The target was a DUF4142 domain-containing protein from Flavobacterium.

Target sequence: MKKIFALLTLFFAFTMNVSAQDKGNVNELAKADIALLGKTVKLTAQDQTNLTALFAKKHEVLSTPNLSEERKKVVIKSIDAKLRATLSSENMAKVDANPELLKQLTQH

Starting antibody Fv, numbered sequentially along each chain: VH: EVQLVQSGAEVKKPGSSVKVSCKASGYTFTRYYMHWVRQAPGQGLEWIGEIHAGNGNTNYNQKFKDRATLTVDKSTSTAYMELSSLRSEDTAVYYCARWTASFLSGGVLDIWGQGTLVTVSS VL: DIQMTQSPSSVSASVGDRVTITCKASQGISNYLAWYQQKPGKSPKLLIYAANNLQSGVPSRFSDSGSGTDFTLTISSLQPEDFATYFCQQYYSLPETFGGGTKVEIK

In silico complex, binder last:
């Protein structure tokens, strides 16, 4: 049996334990972001911890119903700034050289 | 030690343009957004727009979108705001300010330049 | 655009007074509000953001409260250096918008 991922269907509204399921979903998405970033840069354990929290918060906020484009711009800007504050100059340069990666990490 | 030092006051005629500079020191210029805000005499503050000093990304207040141009020179750590087609109501003090993320989903203007008075009169 | 309505436009107060300034947003902005102080001839200075996050060097007599649409800046005991104009600013969405300001004057 393949659990065809409630995470693919995203937040399907089964009423059982929906809150815990939502929190697990953003954490799984954050782990995917970390894995994607790790293909380009080496992360310290502290970086992984800090960036997991950042990406989990990104997914939480970007999933807000009726989020305006103008609010989204502020969120994207904030995620970008925190990413740049966490990564070394060397690692950030590698991310900047990969615009598709940067877009995925900050906007999705 | 973090400083934003702006260019000097300007007197301009209607229909001309002005370009205000903002030189940053004491921090890594390319990591931050620079914001531009103006204040007409005796009035409140009005946001003009923002530019990321590292990648050049801009967002403008719709009111200024057709007349304002924000640029940066990374080699001199200097931001520029150009406002074209000047009118008398553009007479104001123009500020640059550094935007710093305060939380994961927002940020504030923590360091301001000293301001540049632009006077538009015939 | 989110409109920020600030009141009063001015207040006359004496040293030692408690001063309260209000700011109202035209729509919900959660707690994404900042307060700035501006003295005559000077640029604005960040005081407080996001429910009592005081900027470094800002005295503890400054506090803010509120969430959603209604926000308050309080100066618990006014000092001579606090006579200035105060602005609120929402940083919830673009464009950033500011209140009209409140001038705190000596009585």

All structures and binding effects described here were predicted by computation, and none was measured.

## Mutant 1: heavy 50 and 101

The changes were E to Y at heavy position 50 and A to T at heavy position 101. Heavy E50 had formed a salt bridge with target K77, and heavy A101 had rested against target K82. Predicted binding was far worse than that of the incumbent, the starting design. No reliable pose emerged. Losing the salt bridge was a plausible cause, though the two changes could not be separated.

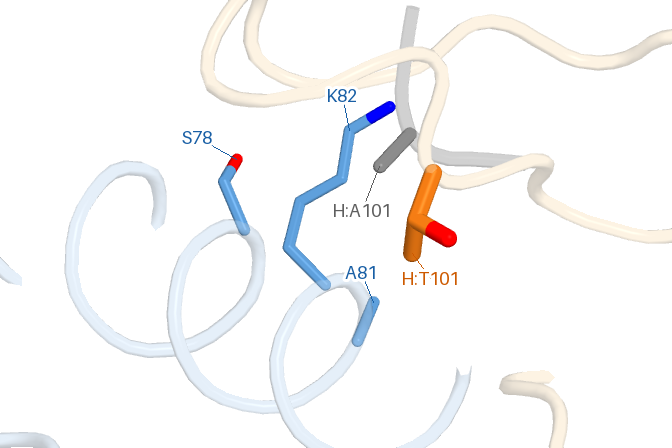
A to T at heavy 101, overlaid on the earlier pose, with the old side chain gray, the new one orange, and target S78, A81 and K82 blue. Here and below, any dashes link polar atoms that lie close in one sampled model; only those that persist from model to model count as bonds in the text.

## Mutant 2: heavy 31

R to N at heavy position 31 replaced an arginine that grazed target R84, A85 and L87 through S89. The computed verdict was strongly detrimental. The complex could not be modelled with confidence, and such faint contacts did not explain so large a loss.

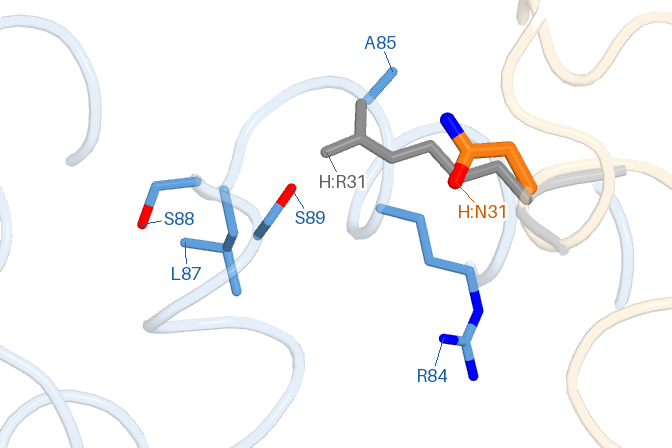
R to N at heavy 31, overlaid on the earlier pose near target R84, A85 and S89.

## Mutant 3: heavy 104

L to D at heavy position 104, in CDR-H3, replaced a leucine lying against target L54 and K57. The change was predicted to favor binding, and the mutant became the incumbent. The backbone of heavy D104 hydrogen-bonded to target S78 and K82, and that of heavy S102 also reached target K82. The loop had probably resettled, with an acid suiting the nearby lysines.

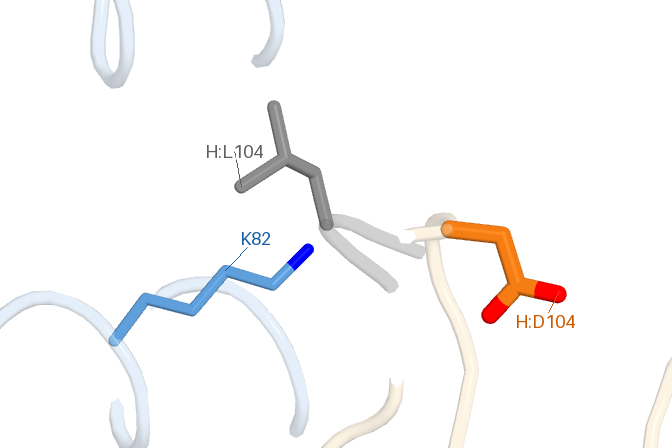
L to D at heavy 104 beside target K82, with the old binder overlaid on the new pose.

## Mutant 4: heavy 105 and light 32

S to R at heavy position 105 came with Y to M at light position 32. Both old residues had hydrogen-bonded to target R71, the serine through its backbone, and the tyrosine had also leaned on it. The pair greatly destabilized the modelled complex, leaving no trustworthy pose. The new arginine may have repelled target R71, while methionine could not replace the tyrosine's hydrogen bond.

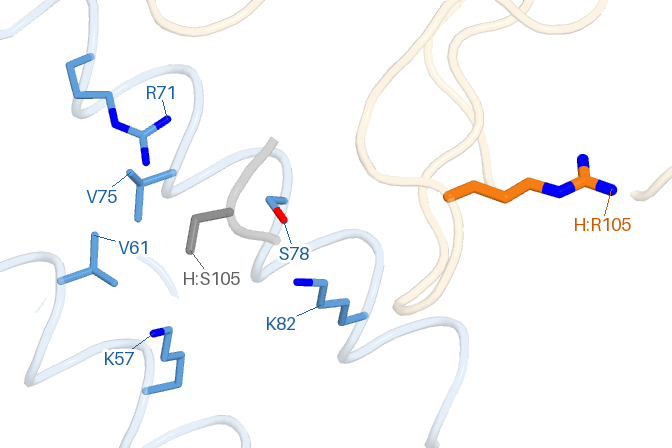
S to R at heavy 105, overlaid on the earlier pose among target K57, R71 and K82.

## Mutant 5: heavy 59 and light 96

This mutant combined N to P at heavy position 59 with E to R at light position 96. The old residues had only brushed target K73 and K77, respectively. The antibody ended up binding far worse in the prediction and could not be placed confidently. Arginine near target K77 could have been repulsive, or proline could have distorted the heavy-chain backbone.

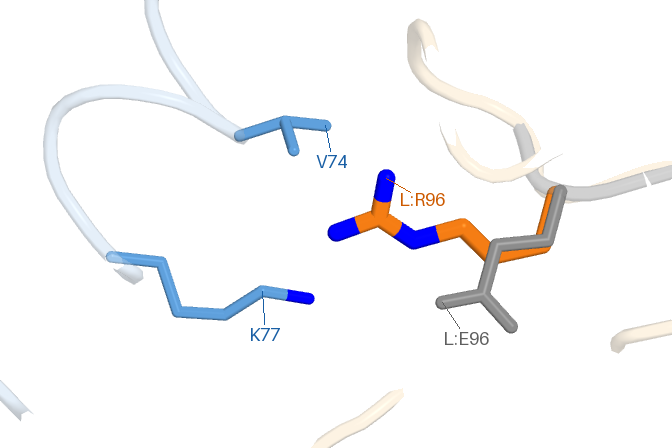
E to R at light 96, overlaid on the earlier pose near target V74 and K77.

## Mutant 6: heavy 52

H to D at heavy position 52 removed a histidine that sat against target R84. Against the incumbent, it lost heavily on predicted binding. No dependable pose was obtained. An acid might seem suited to an arginine, but target D80 also lay nearby and may have repelled it.

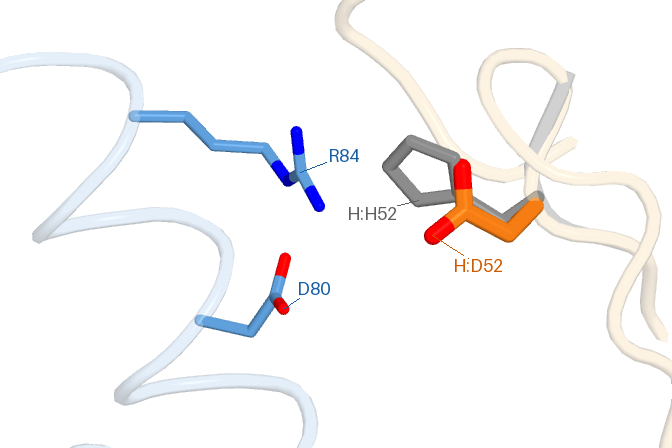
H to D at heavy 52, overlaid on the earlier pose beside target D80 and R84.

## Mutant 7: heavy 105

S to D at heavy position 105 altered a residue whose backbone hydrogen-bonded to target R71. Computed binding was on par with that of the incumbent, which stayed. The aspartate made a salt bridge with target R71, perhaps only repaying the cost of stripping water from the charges.

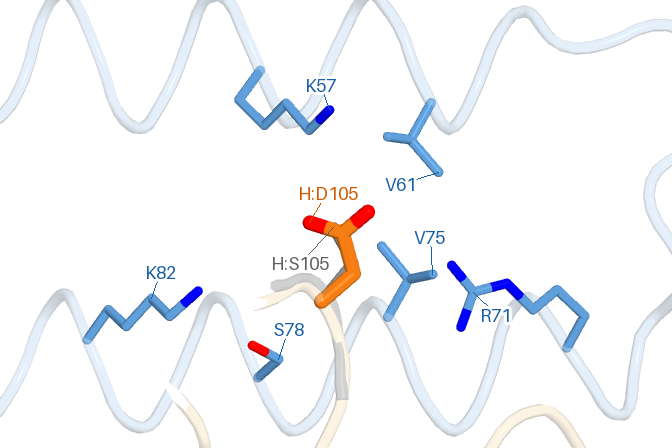
S to D at heavy 105 among target K57, R71 and K82.

## Mutant 8: heavy 31 and light 52

The changes were R to S at heavy position 31 and N to R at light position 52. In this incumbent, heavy R31 hydrogen-bonded to target S89, while light N52 had no lasting contact. The pair was predicted to be severely detrimental, and the pose was uncertain. Given mutant 2, losing heavy R31 seemed the likelier cause.

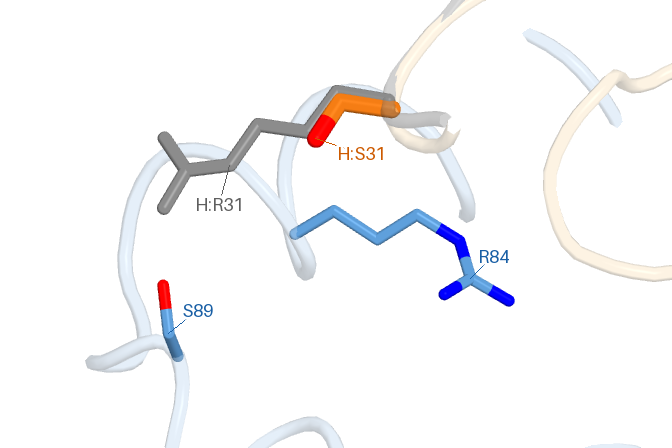
R to S at heavy 31, overlaid on the earlier pose near target R84 and S89.

## Mutant 9: heavy 52 and 102

H to D at heavy position 52 was paired with S to P at heavy position 102. The histidine had contacted target R84, and the serine backbone had hydrogen-bonded to target K82. Together the changes strongly disfavored modelled binding.

In a shifted pose, heavy D52 formed a salt bridge with target R84 but sat close to target D80, supporting the suspected repulsion. Heavy P102, lacking a backbone NH, only skimmed target K82. Heavy A101 lost its contact with that lysine, and light Y32 its hydrogen bond to target R71.

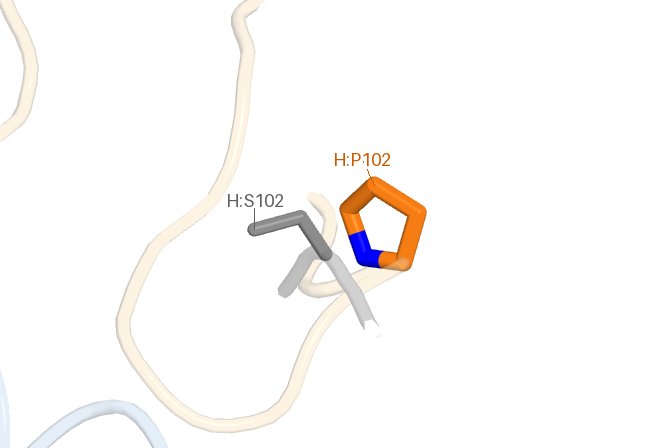
S to P at heavy 102, with no target residue near enough to draw.

## Mutant 10: heavy 103 and 105

F to Y at heavy position 103 accompanied S to N at heavy position 105. Their backbones had hydrogen-bonded to target K82 and R71, respectively. The outcome was a less stable predicted complex. Heavy Y103 kept its backbone bond, but heavy N105 now bonded to target K82 instead. Letting go of target R71 may have accounted for the loss.

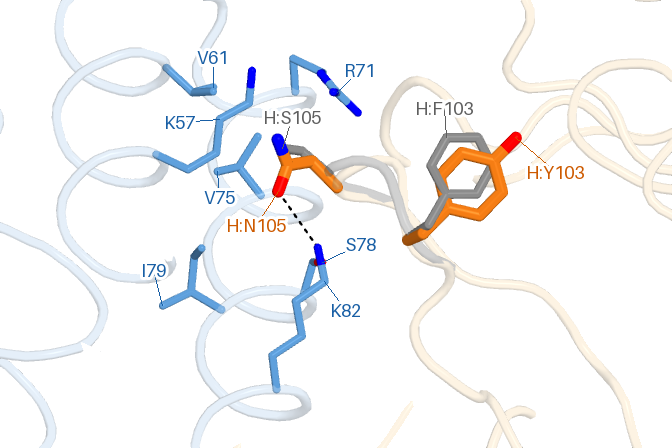
S to N at heavy 105 and F to Y at heavy 103, with target R71, S78 and K82.

## Mutant 11: heavy 52 and 102

H to N at heavy position 52 came with S to I at heavy position 102. The histidine had lain against target R84, and the serine backbone had bonded to target K82. The antibody was computed to bind better, and both changes were carried forward.

Heavy N52 hydrogen-bonded to target D80, while heavy I102 made no persistent contact. Heavy R31 gained a hydrogen bond to the backbone of target A85, and heavy N55 gained one to target D96. A neutral amide plausibly suited the adjacent opposite charges of target D80 and R84, although neither change was tested alone.

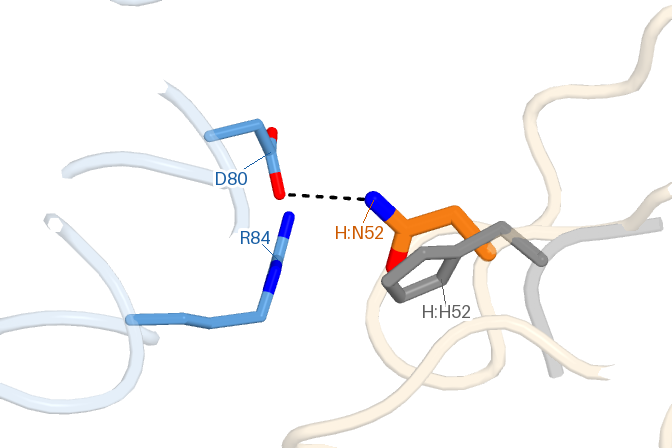
H to N at heavy 52 beside target D80 and R84.

## Mutant 12: heavy 31 and 33

The changes were R to S at heavy position 31 and Y to E at heavy position 33. The arginine had hydrogen-bonded to the backbone of target R84, A85 and L87, and the tyrosine had flanked target K77. Against the incumbent, the mutant roughly tied on predicted binding and was not kept.

Heavy S31 scarcely reached target R84, while heavy E33 formed a salt bridge with target K77. Light E96 lost its own bridge to that lysine, and heavy W99 came away from target S78. The new charge pair may have offset these losses.

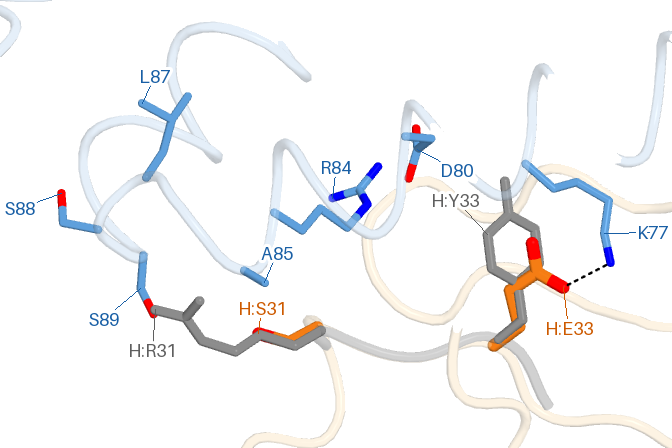
R to S at heavy 31 and Y to E at heavy 33, with target K77, R84, A85 and L87.

## Mutant 13: heavy 55

N to R at heavy position 55 replaced an asparagine that touched and hydrogen-bonded to target D96. Expected binding was far worse than the incumbent's. Rather than pairing with that acid, heavy R55 lay against target L102 and close to target R84, while several CDR-H3 contacts rearranged. Repulsion and the lost hydrogen bond were the likely costs.

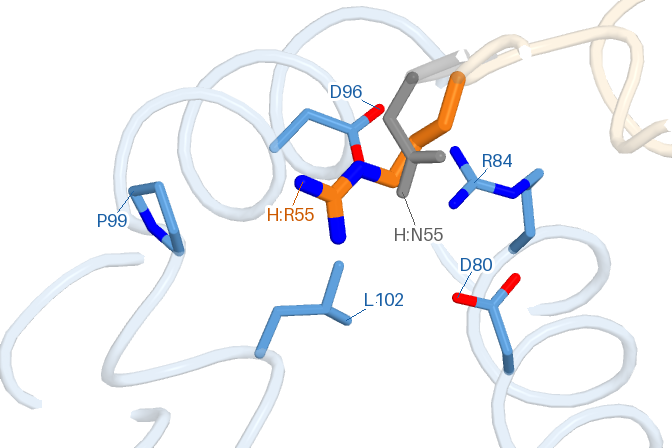
N to R at heavy 55 among target R84, D96 and L102.

## Mutant 14: heavy 31 and 50

R to Y at heavy position 31 was combined with E to W at heavy position 50. The arginine had held the target backbone at R84, A85 and L87, and the glutamate had paired with target K77. The predicted effect was inconsequential, and the incumbent stayed.

The pose, however, was different. Heavy Y31 hydrogen-bonded to target S68 and lay against target E70, R71 and V74, while heavy W50 found no steady partner. The tie therefore said little about either position in the original pose.

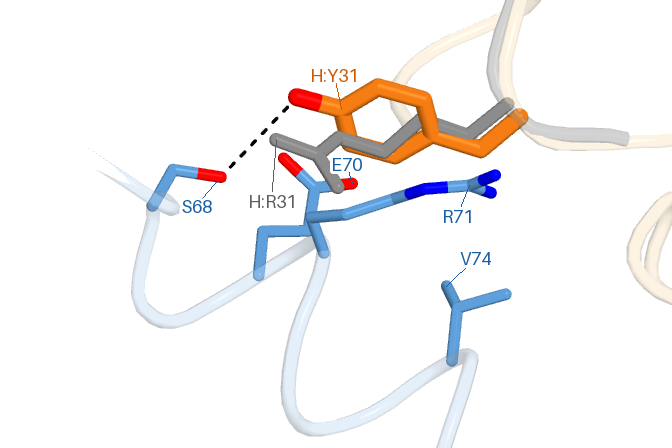
R to Y at heavy 31 near target S68, E70, R71 and V74, with the old binder overlaid on the new pose.

## Mutant 15: heavy 103 and 105

F to E at heavy position 103 came with S to D at heavy position 105. The phenylalanine had grazed target K82, and the serine had hydrogen-bonded to target R71. Applied to the incumbent, the pair favored predicted binding, and both changes were kept.

Heavy D105 formed a salt bridge with target R71, although light Y32 lost its hydrogen bond there. Heavy E103 only brushed target S78 and K82, but heavy D104 gained a salt bridge with target K82 and contact with target L54. A more acidic loop probably complemented this basic surface. Since heavy D105 alone had tied earlier, the gain may have needed heavy E103 or the intervening changes.

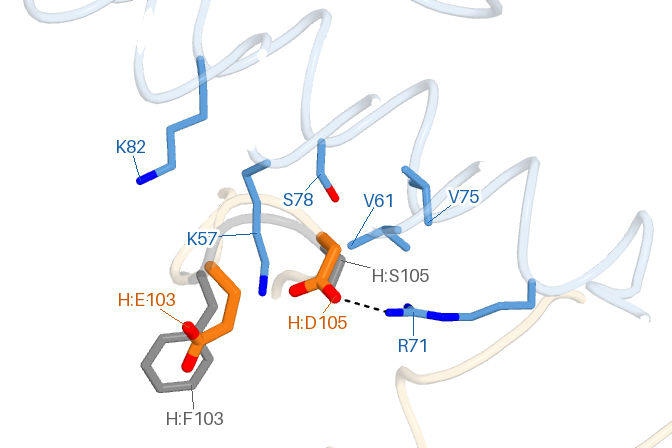
S to D at heavy 105 and F to E at heavy 103, with target K57, R71, S78 and K82.

## Mutant 16: heavy 99 and 106

The changes were W to Y at heavy position 99 and G to N at heavy position 106. The tryptophan had covered target K77 and S78, and the glycine backbone had bonded to target S78. The pair destabilized the computed complex.

Heavy Y99 still touched target K77 and hydrogen-bonded to target S78, and heavy N106 kept the backbone bond. Heavy D104, however, lost its salt bridge with target K82. The smaller ring or the loss of glycine's flexibility may have reshaped the loop.

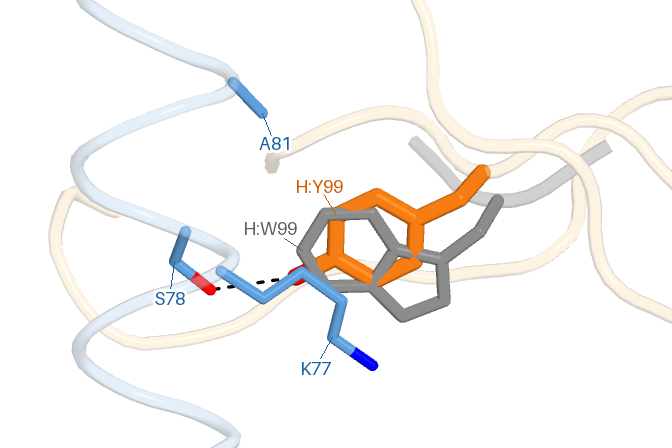
W to Y at heavy 99 beside target K77, S78 and A81.

## Mutant 17: heavy 104 and light 92

D to W at heavy position 104 accompanied Y to W at light position 92. The aspartate had touched target L54 and K57 and paired with target K82, while the tyrosine had engaged target R71. The antibody was predicted to bind about as well as before, so the incumbent remained.

Light W92 preserved the tyrosine's contacts, and heavy W104 nestled against target K57, V61 and I79. That nonpolar contact perhaps balanced the lost salt bridge and the packing given up by heavy A101 and light Y32.

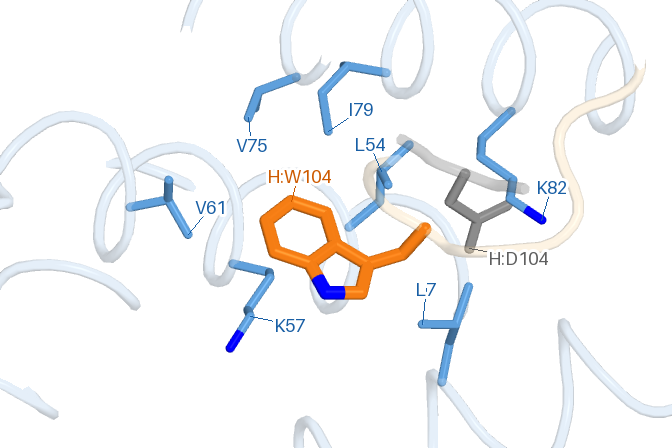
D to W at heavy 104 among target L54, K57, V61, I79 and K82.

## Mutant 18: heavy 52

N to K at heavy position 52 replaced an amide that hydrogen-bonded to both target D80 and R84. The mutant lost to the incumbent by a wide margin in predicted binding. Heavy K52 formed a salt bridge with target D80 but approached target R84, and heavy R31 and N55 lost their bonds to target A85 and D96, respectively. This apparently mirrored the aspartate: either charge attracted one neighbor and repelled the other.

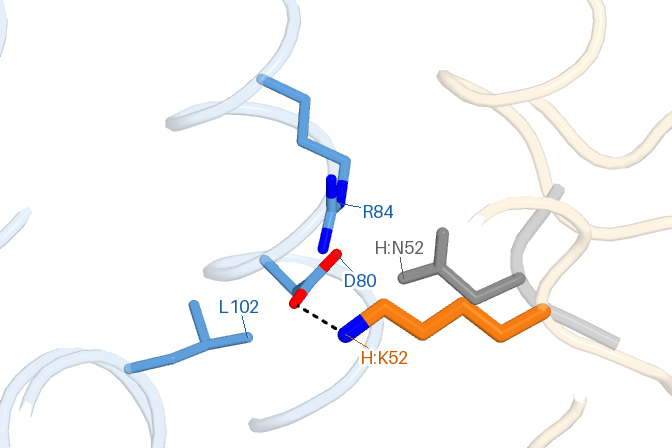
N to K at heavy 52 beside target D80, R84 and L102.

## The resulting design

The best design was mutant 15, predicted to bind far better than the start. Its changes were all in the heavy chain: H to N at 52, S to I at 102, F to E at 103, L to D at 104 and S to D at 105.

Final sequence: VH: EVQLVQSGAEVKKPGSSVKVSCKASGYTFTRYYMHWVRQAPGQGLEWIGEINAGNGNTNYNQKFKDRATLTVDKSTSTAYMELSSLRSEDTAVYYCARWTAIEDDGGVLDIWGQGTLVTVSS VL: DIQMTQSPSSVSASVGDRVTITCKASQGISNYLAWYQQKPGKSPKLLIYAANNLQSGVPSRFSDSGSGTDFTLTISSLQPEDFATYFCQQYYSLPETFGGGTKVEIK

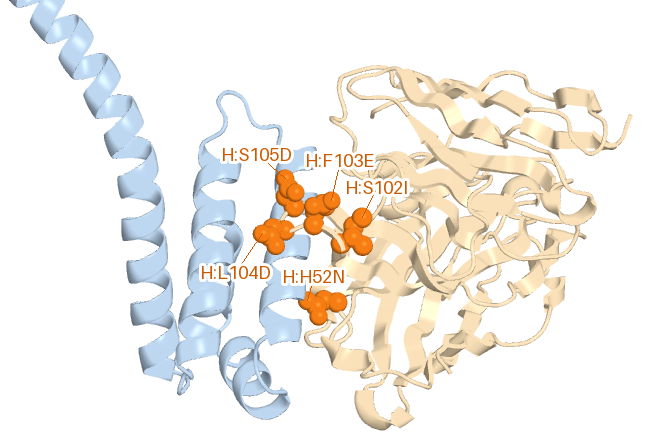
The whole final complex, with the target pale blue, the antibody pale orange and side chains differing from the start as orange spheres.

## What the target wanted

The predictions favored an acidic CDR-H3 at heavy 103 to 105, facing target K57, R71 and K82. Aspartate at heavy 104 was the only change to help on its own, although tryptophan there tied when paired with light W92. Light Y32 and light 92 to 94 supported the interface from target E70 to V74. Heavy Y33, E50 and W99 and light E96 surrounded target K77 with rings and acids, and the pairing of heavy W99 and G106 was best left intact.

Near target D80, R84 and D96, the models preferred neutral amides at heavy 52 and 55. Arginine at heavy 31 reached the target backbone, and its removal was tolerated only alongside a new salt bridge or a different pose. The things to avoid were either charge at heavy 52, arginine at heavy 55 and, on the weaker evidence of paired changes, arginine at heavy 105 or light 96 and proline at heavy 59 or 102.